Reworking a nanobody against the bacterial quinol monooxygenase YgiN

Target, quinol monooxygenase YgiN: MIKVIAKSFPKEGKVENILELSKELVKETLKENGCIKYEMYQDIKDPNVLIMIEEWETIEDLNSHMASEHFKRIVPKIGEYREKDSEISVCKKLI

Starting binder, a nanobody: QVQLQESGGGLVQPGGSLRLSCSASGSLSGLLSIGWYRQALGKQRELVANIIFDGSIKYIDSVKGRFTISRDNAKNMVYLQMNSLKPEDTAVYFCNAFILEPSRYGGFREYWGQGTQVTVSS

A model of the two together, with the target as the first chain:
Amino acid sequence: MIKVIAKSFPKEGKVENILELSKELVKETLKENGCIKYEMYQDIKDPNVLIMIEEWETIEDLNSHMASEHFKRIVPKIGEYREKDSEISVCKKLI
Amino acid sequence: QVQLQESGGGLVQPGGSLRLSCSASGSLSGLLSIGWYRQALGKQRELVANIIFDGSIKYIDSVKGRFTISRDNAKNMVYLQMNSLKPEDTAVYFCNAFILEPSRYGGFREYWGQGTQVTVSS
Repeated sequence: MIKVIAKSFPKEGKVENILELSKELVKETLKENGCIKYEMYQDIKDPNVLIMIEEWETIEDLNSHMASEHFKRIVPKIGEYREKDSEISVCKKLI
Repeated sequence: QVQLQESGGGLVQPGGSLRLSCSASGSLSGLLSIGWYRQALGKQRELVANIIFDGSIKYIDSVKGRFTISRDNAKNMVYLQMNSLKPEDTAVYFCNAFILEPSRYGGFREYWGQGTQVTVSS
């Protein structure tokens, strides 16, 4: 099981644009083989920080996600609303 | 940017052994997995063996007990020791790396070597 925590940084005033695109991305991603969790959160102290929490059965499933039609179509559009590179942690469970 | 270079392929009789090597150049910072795939003539590329970021190792069932993947981090080398080779192991073998590379448009990159031919002649 692979845990991904991806923090992203919308351009000022663009959170809603990202949320609209993310709804379809989440819906389609949850249908993928090996997707256990794919959920978006907002930081309560900084509403311009969005956090995707992902769980994948295998590293190969995560890699296949990057090749999916919905990823290739939607994620570039989301990227246009981000002001800078995301911060991504790929984790294993310890406890 | 990562570059992968395979070596060690060749022609071998059934029951023989080969050791494949993969030299990785560039930064392996953020490496999530590194391993070997193979593609036989007319078939899809398939995983053979993979080392993931926590050190755990995966083999496909058809090679378990015969193949051993290992890594030398000091030399940036990955090896596939192939013993008890069968004609069914005939394929082009590819080194593959999957790397965390954060950006606004994604966060992961996949790298492939050019492949090395392994032929097990019956």

The structures and the effects on binding described here are all computed by a structural model; they are likely, but no experiment has confirmed them. Residues of both proteins are numbered sequentially along the chains shown, not by an antibody scheme.

Following Phe53Tyr/Ser103Pro, the target is predicted to be bound far worse than by the template, which at this point is the starting binder. Phe53, in CDR2, rests against the target's Ile2 and Ile59, while Ser103, in CDR3, pairs backbone to backbone with the target's Ser86. With both edits the model finds no trustworthy placement, so the new contacts cannot be read. Proline lacks the backbone N-H of other residues and stiffens the chain, which may disturb the pairing at Ser86. The template stays unchanged.

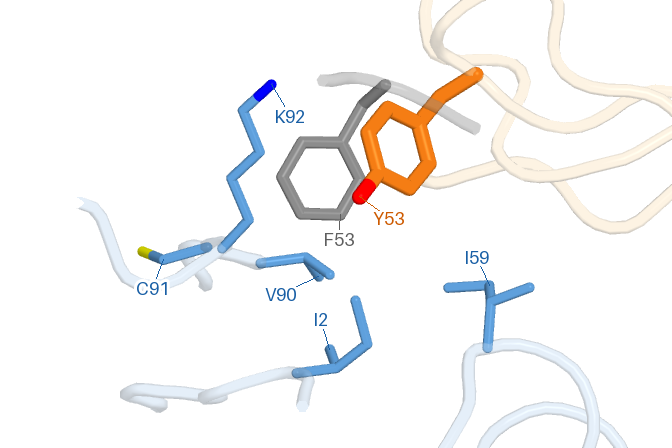
Close-up of Phe53Tyr, with the old side chain in gray, the new one in orange and target residues including Ile2 and Ile59 in blue. Here and below, any dashes link polar atoms that lie close in one sampled model; the text counts only contacts that most of the models share.

Ser29Asp/Ser33Met in the binder is expected to raise affinity for the target. Both positions are in CDR1. Residue 29 has no steady contact with the target as either serine or aspartate, so the contacts don't show what that edit contributes. Ser33 only grazes the target's Ile59, whereas Met33 lies against the target's Glu60 and Asn63. The longer methionine side chain can cover more surface, which may help, but the two edits are not separated. Both are carried forward, and the template now has Asp29 and Met33.

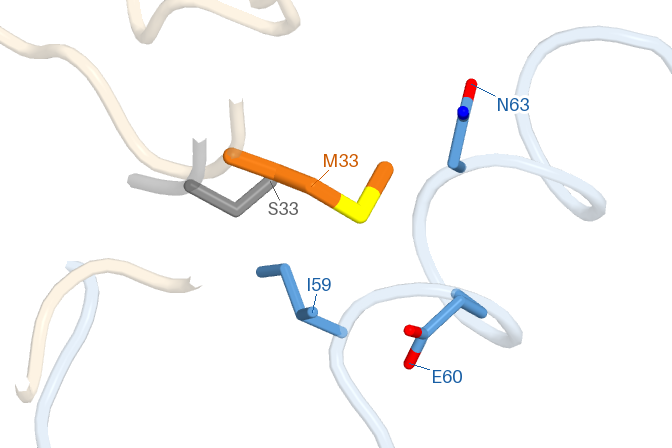
Close-up of Ser33Met beside the target's Ile59, Glu60 and Asn63.

Versus the template, the Leu32Phe/Pro102Met variant is probably the weaker binder, by a wide margin. Leu32, in CDR1, sits against the target's Ile59 and Val90, and Pro102, in CDR3, against its Ile88. The edited binder has no dependable modelled position, so neither replacement can be assigned contacts. Phenylalanine is bulkier than leucine and may not fit the space beside Ile59 and Val90. The template keeps Leu32 and Pro102.

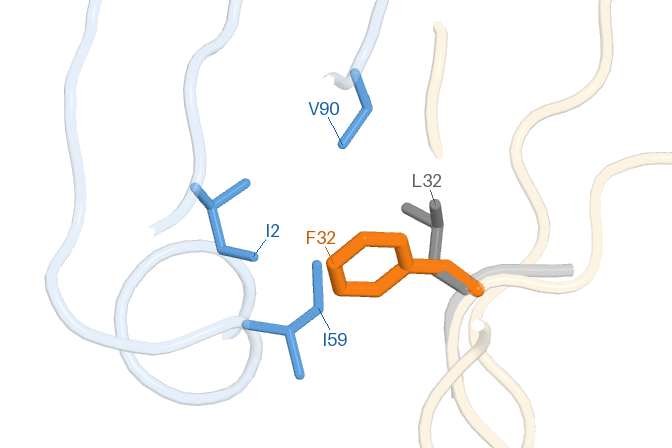
Close-up of Leu32Phe, with the variant laid onto the earlier design's pose, near the target's Ile2, Ile59 and Val90.

When Leu100Tyr/Arg104Trp is modelled, the complex with the target is strongly destabilized. Both residues are in CDR3. Leu100 lies on the target's Ile88 and Val90. Arg104 does more: its side chain hydrogen-bonds to the backbone of the target's Arg82 and covers Arg82 and Lys84, while its own backbone bonds to Arg82 and Asp85. It does all this despite the like charge of the target's Lys11 nearby. The model gives no reliable pose for the variant. Tryptophan lacks arginine's charge and most of its hydrogen-bonding capacity, a plausible part of the loss. Neither edit is kept.

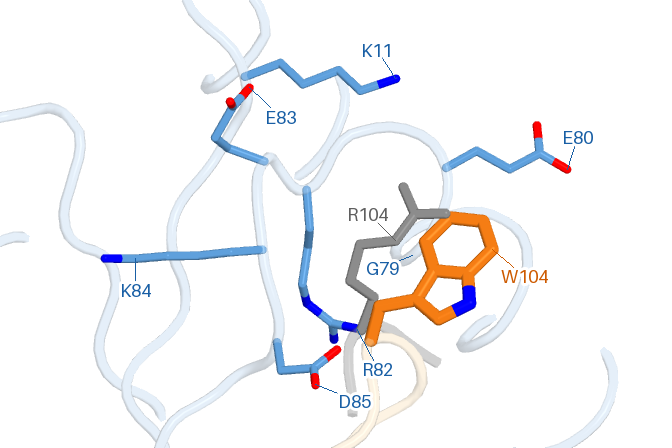
Close-up of Arg104Trp near target residues including Lys11, Arg82, Lys84 and Asp85.

For the binder in complex with the target, the Arg104Gln/Tyr105Ser variant is predicted to be a strongly affinity-reducing change. In the template, Tyr105 of CDR3 covers the target's Pro76, Gly79 and Glu80 and hydrogen-bonds to Glu80. After the edits the whole pose shifts: Gln104 and Ser105 each make only slight contact with the target's Asp85, and Ser103 loses its backbone pairing with Ser86. Serine is probably too small to replace the broad tyrosine ring. The template keeps Arg104 and Tyr105.

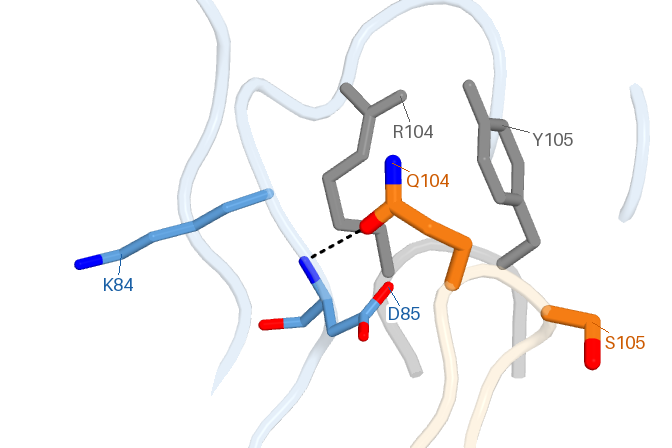
Close-up of Arg104Gln and Tyr105Ser, with the old binder laid onto the new pose, near the target's Lys84 and Asp85.

Following Ile52Thr/Glu110Ser, the target is predicted to be bound better than by the template. In CDR2, Ile52 rests on the target's Ile59, and Thr52 keeps only a light touch there. In CDR3, Ser110 preserves the hydrogen bond that Glu110 makes to the target's Asn63. Nearby, the binder's Asn96 gains a hydrogen bond to Asn63, Phe108 reaches the target's Val4, and Met33 trades Asn63 for Ile59. Serine keeps the polar contact with less bulk and no charge, which may ease the fit, though the credit cannot be divided. Both edits enter the template.

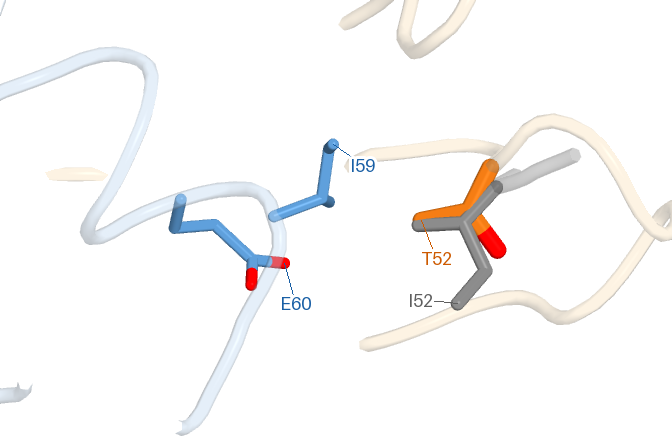
Close-up of Ile52Thr beside the target's Ile59 and Glu60.

Pro102Ala/Phe108Gly in the binder is expected to lower affinity for the target severely. Pro102 makes only slight contact with the target's Asp85, Ser86 and Ile88, and Ala102 settles more firmly on Ile88. Phe108, in CDR3, fills a greasy patch formed by the target's Val4, Leu62, Met66 and Val90, of which Gly108 merely grazes Met66. Phe53 picks up the target's Lys92, but Ser103 loses its pairing with Ser86 and Tyr105 its bond to Glu80. Glycine has no side chain to fill the patch, the likeliest reason for the loss. The template is unchanged.

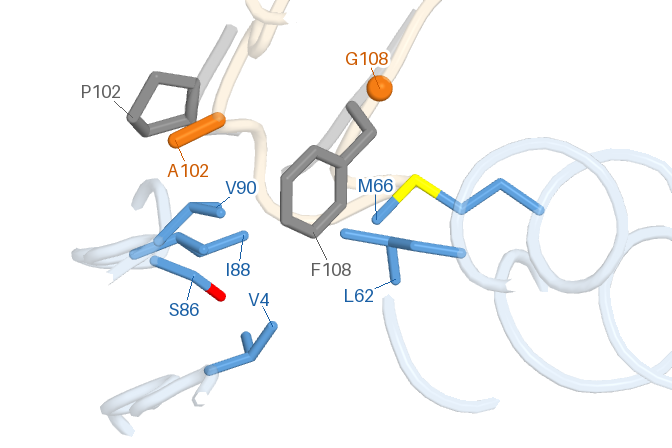
Close-up of Pro102Ala and Phe108Gly near target residues including Val4, Leu62, Met66, Ile88 and Val90.

Versus the template, the Tyr105Leu/Ser110Asp variant is probably the weaker binder. Leu105 keeps contact with the target's Gly79 but gives up Pro76, Glu80 and the hydrogen bond to Glu80, a bond that leucine's nonpolar side chain cannot make. Asp110 still hydrogen-bonds to the target's Asn63. Arg104 gains a side-chain bond to the backbone of Gly79, while Asn96 loses its bond to Asn63 and Phe108 its contact with Val4. The template keeps Tyr105 and Ser110.

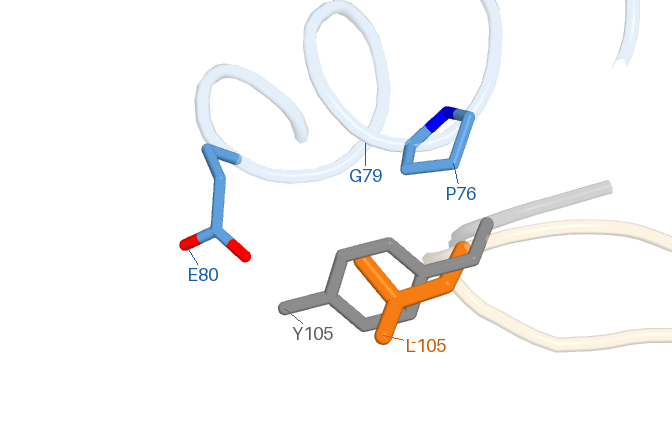
Close-up of Tyr105Leu beside the target's Pro76, Gly79 and Glu80.

When Met33Ser/Phe53Leu is modelled, the complex with the target is stabilized. Met33 lies on the target's Ile59 and Glu60, and Ser33 retains only Ile59. Phe53 touches the target's Ile2, whereas Leu53 has no steady contact. The one visible gain is that Asn50, in CDR2, now rests against Glu60 as well as hydrogen-bonding to it. These contacts do not really explain the improvement. Both edits are carried forward, so position 33 returns to its original serine and the template now has Leu53.

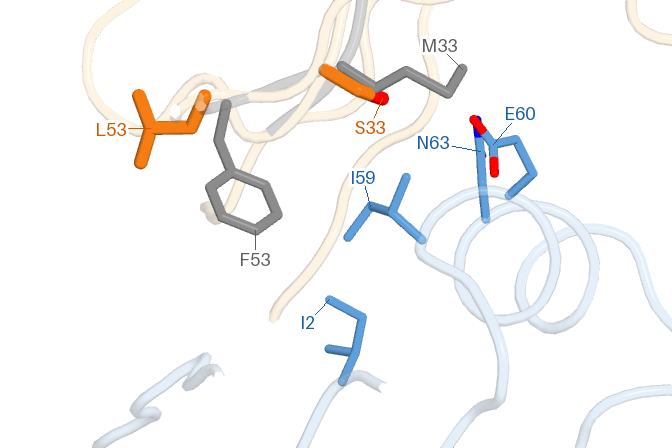
Close-up of Met33Ser and Phe53Leu near the target's Ile2, Ile59, Glu60 and Asn63.

For the binder in complex with the target, the Leu32Trp/Leu100Phe variant is predicted to be a strongly affinity-reducing change. In the template, Leu32 contacts the target's Ile59 and Val90, and Leu100 its Ile88 and Val90, so the two leucines share Val90. The model cannot place the edited binder with confidence. Both replacements are larger aromatic residues, and the space around Val90 may not admit them. Both leucines stay in the template.

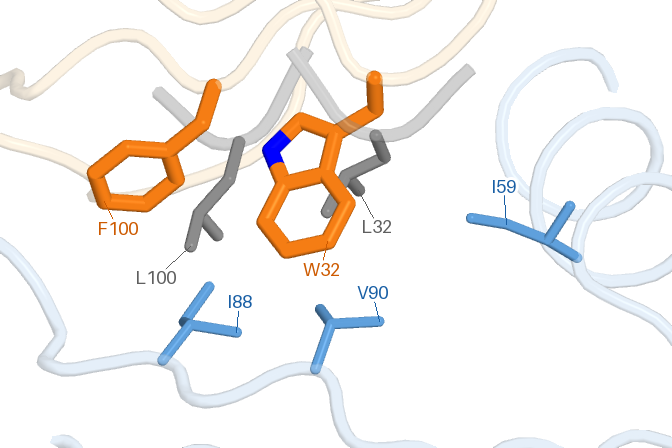
Close-up of Leu32Trp and Leu100Phe near the target's Ile59, Ile88 and Val90.

Following Phe98Trp/Pro102Lys, the target is predicted to be bound far worse than by the template. Phe98, in CDR3, touches the target's Ile59, Leu62, Asn63 and Met66, but Trp98 holds only Asn63 and Met66. Lys102 gains contact with the oppositely charged Asp85. Elsewhere, Leu32 loses Ile59, Asn50 no longer rests on Glu60, and Asn96 loses its hydrogen bond to Asn63. Tryptophan's extra bulk may upset this closely fitted region. The template does not change.

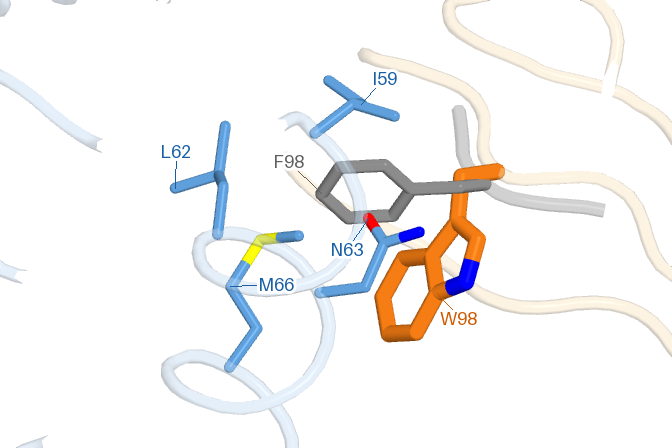
Close-up of Phe98Trp near the target's Ile59, Leu62, Asn63 and Met66.

Arg104Gln/Ser110His in the binder is expected to lower affinity for the target severely. The pose shifts, leaving Gln104 with only a slight touch on the target's Asp85, while His110 keeps the hydrogen bond to Asn63. Thr52 gains Ile59, but Ser33 loses it, Phe98 loses Leu62, and Asn96 loses its bond to Asn63. Glutamine is shorter than arginine and uncharged, so it may anchor this loop less firmly; histidine's share is unresolved. Arg104 and Ser110 remain.

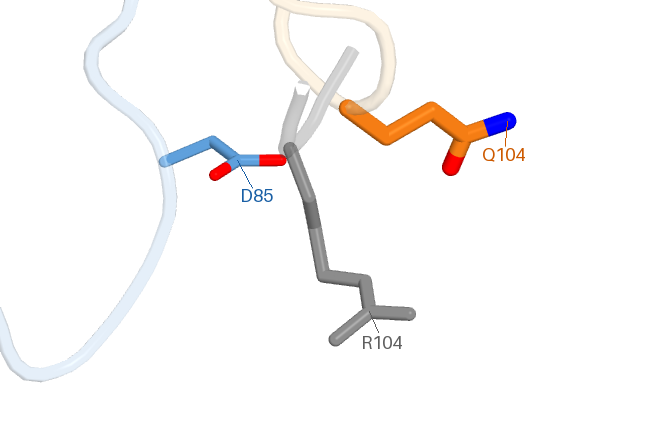
Close-up of Arg104Gln, with the old binder laid onto the new pose, near the target's Asp85.

Versus the template, the Asp54Tyr/Phe108Lys variant is probably the weaker binder, by a wide margin. Asp54, in CDR2, just grazes the target's Lys92, and Tyr54 has no steady contact. Lys108 stays on the target's Leu62 and Met66 but gives up Val4 and Val90, and Leu100 also loses Val90. A charged lysine is poorly suited to the hydrophobic patch that Phe108 fills, which probably contributes. Neither edit is adopted.

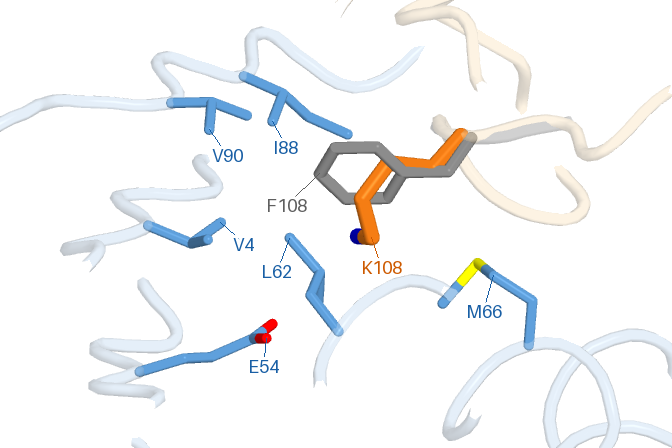
Close-up of Phe108Lys near target residues including Val4, Leu62, Met66 and Val90.

When Phe98Ser/Gly106Tyr is modelled, the complex with the target is strongly destabilized. Ser98 keeps no more than a faint contact with the target's Asn63. Gly106, in CDR3, lightly touches Val75 and Arg82, and Tyr106 has no steady contact. Leu32 and Ser33 both lose Ile59, and the framework residue Leu47 loses Glu60. Serine is small and polar, so it probably leaves the hydrophobic space under Phe98 unfilled. The template retains Phe98 and Gly106.

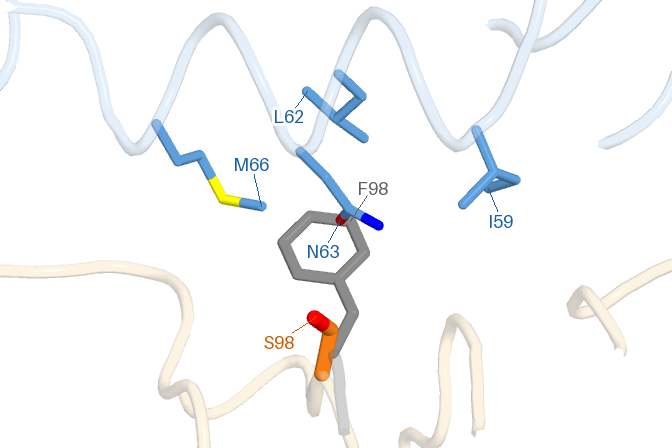
Close-up of Phe98Ser near the target's Ile59, Leu62, Asn63 and Met66.

For the binder in complex with the target, the Asp54Trp/Phe108Lys variant is predicted to be a strongly affinity-reducing change. Unlike Tyr54 earlier, Trp54 does gain contacts, with the target's Ile2 and Lys92. Lys108 again keeps Leu62 and Met66 and loses Val4 and Val90. New contacts at position 54 do not rescue the binder, which is consistent with lysine's charge being the main problem at 108, though that edit is never seen alone. The template stands.

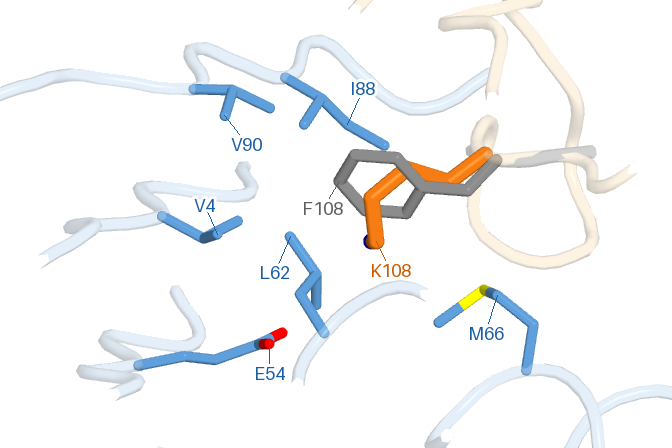
Close-up of Phe108Lys, here paired with Asp54Trp, near target residues including Val4, Leu62, Met66 and Val90.

Following Phe98Lys/Pro102Tyr, the target is predicted to be bound far worse than by the template. Phe98 has its four neighbours, Ile59, Leu62, Asn63 and Met66, to lose, whereas Pro102 only skims Asp85 and Ser86. No credible pose emerges, so the fate of these contacts is unknown. Placing a positive charge where an aromatic ring meets mostly hydrophobic residues is a likely cost. Phe98 and Pro102 are kept.

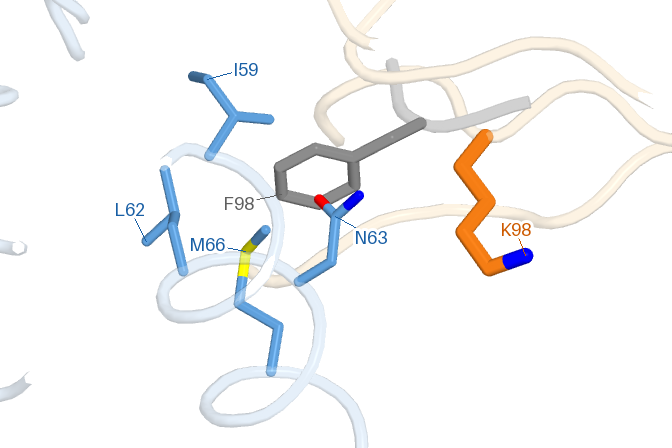
Close-up of Phe98Lys near the target's Ile59, Leu62, Asn63 and Met66.

Ile57Leu/Pro102Lys in the binder is expected to leave affinity for the target intact. Residue 57, in CDR2, has no steady contact before or after. Lys102 rests against the target's Asp85, and this pairing of opposite charges may offset small losses elsewhere: Leu100 gives up Val90 and Arg104 gives up Glu83, while Lys58 adds packing against Glu60. Because Lys102 is tolerated here, the earlier drop with Phe98Trp points towards the tryptophan. With no gain predicted, the template is not updated.

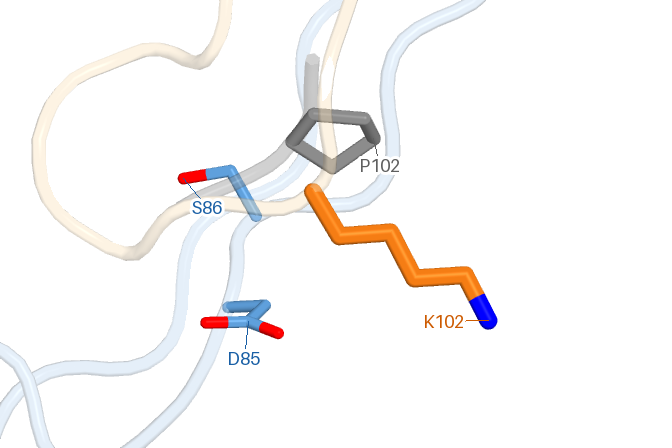
Close-up of Pro102Lys beside the target's Asp85 and Ser86.

Versus the template, the Lys58Asn/Arg104Gln variant is probably the weaker binder. Lys58, in CDR2, forms a salt bridge with the target's Glu60; uncharged asparagine cannot, and Asn58 only skims that residue. Gln104 holds on well this time, with side-chain bonds to the backbone of Gly79 and Arg82 and its own backbone still bonded to Arg82 and Asp85, though it loses Glu83. Ser33 loses Ile59, and Asn50 its packing on Glu60. Lys58 and Arg104 stay.

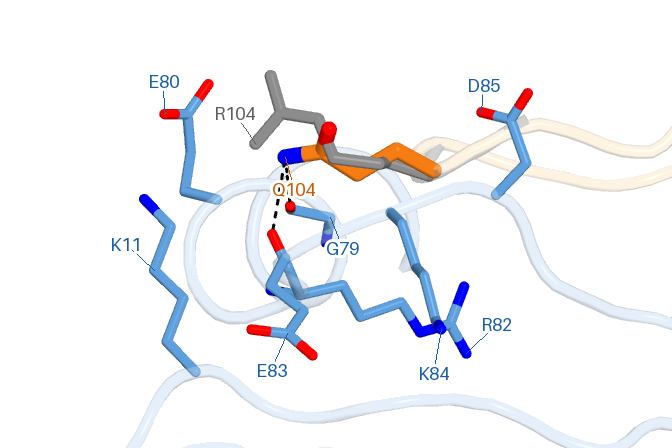
Close-up of Arg104Gln near target residues including Gly79, Arg82, Glu83 and Asp85.

When Ser33Pro/Arg104Thr is modelled, the complex with the target is strongly destabilized. Ser33 rests on the target's Ile59, and Arg104 has its usual network around Arg82, Glu83, Lys84 and Asp85. The model settles on no convincing arrangement for the variant. Threonine is too short and has no charge to stand in for arginine, a probable factor, but proline's effect at 33 cannot be separated from it. The template is retained.

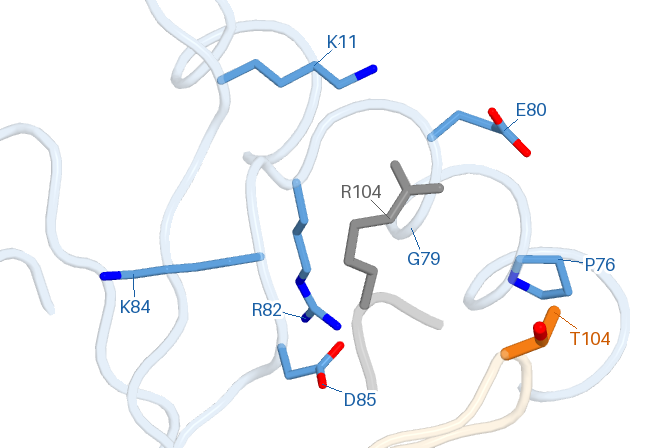
Close-up of Arg104Thr, with the variant laid onto the earlier design's pose, near target residues including Lys11, Arg82, Lys84 and Asp85.

The best design overall is the template that emerged from Met33Ser/Phe53Leu, predicted to bind far better than the starting binder. It differs from the start by Ser29Asp, Ile52Thr, Phe53Leu and Glu110Ser.

Best design: QVQLQESGGGLVQPGGSLRLSCSASGSLDGLLSIGWYRQALGKQRELVANITLDGSIKYIDSVKGRFTISRDNAKNMVYLQMNSLKPEDTAVYFCNAFILEPSRYGGFRSYWGQGTQVTVSS

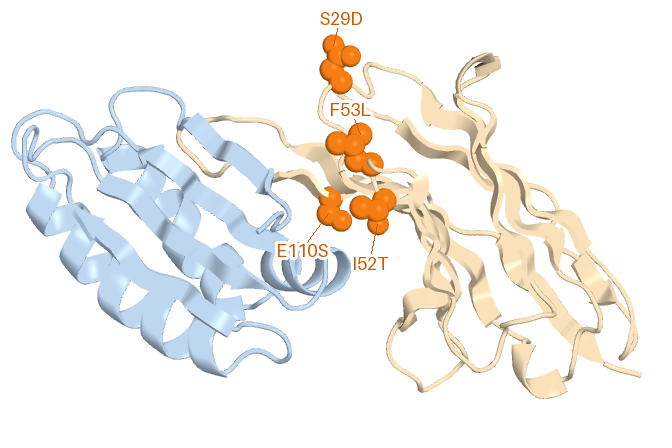
The whole complex, with the target in pale blue, the binder in pale orange and the side chains that differ from the start as orange spheres.

For this target, the predictions favor a hydrophobic core built from CDR1 and CDR3. Phe98 and Phe108 should stay phenylalanine: they cover Ile59, Leu62, Met66, Val4 and Val90, and every pair that replaces either one, whether with a small, charged or, at 98, larger residue, is predicted to be much weaker. Leu32 and Leu100 should stay leucine, since the pairs introducing larger aromatics there fare just as badly.

Around that core, the predictions favor specific polar partners. Arg104 suits the Arg82 to Asp85 loop despite Lys11 nearby; glutamine can keep much of its network, but no pair replacing the arginine matches the template. Tyr105 offers both a ring for Pro76 and Gly79 and a hydrogen bond to Glu80. Lys58 answers the charge of Glu60, and a small serine at 110 serves Asn63. Proline is best avoided at 103, where the backbone pairs with Ser86, and at 33, though both warnings come from paired edits.

The edges are more forgiving. Position 33 accepts serine or methionine, 102 tolerates lysine facing Asp85, and 57 accepts leucine. Asp29, Thr52 and Leu53 belong to the best design although they make little or no contact, so their benefit remains unexplained. Extra contacts at the rim, such as those of Trp54, are not expected to make up for a damaged core.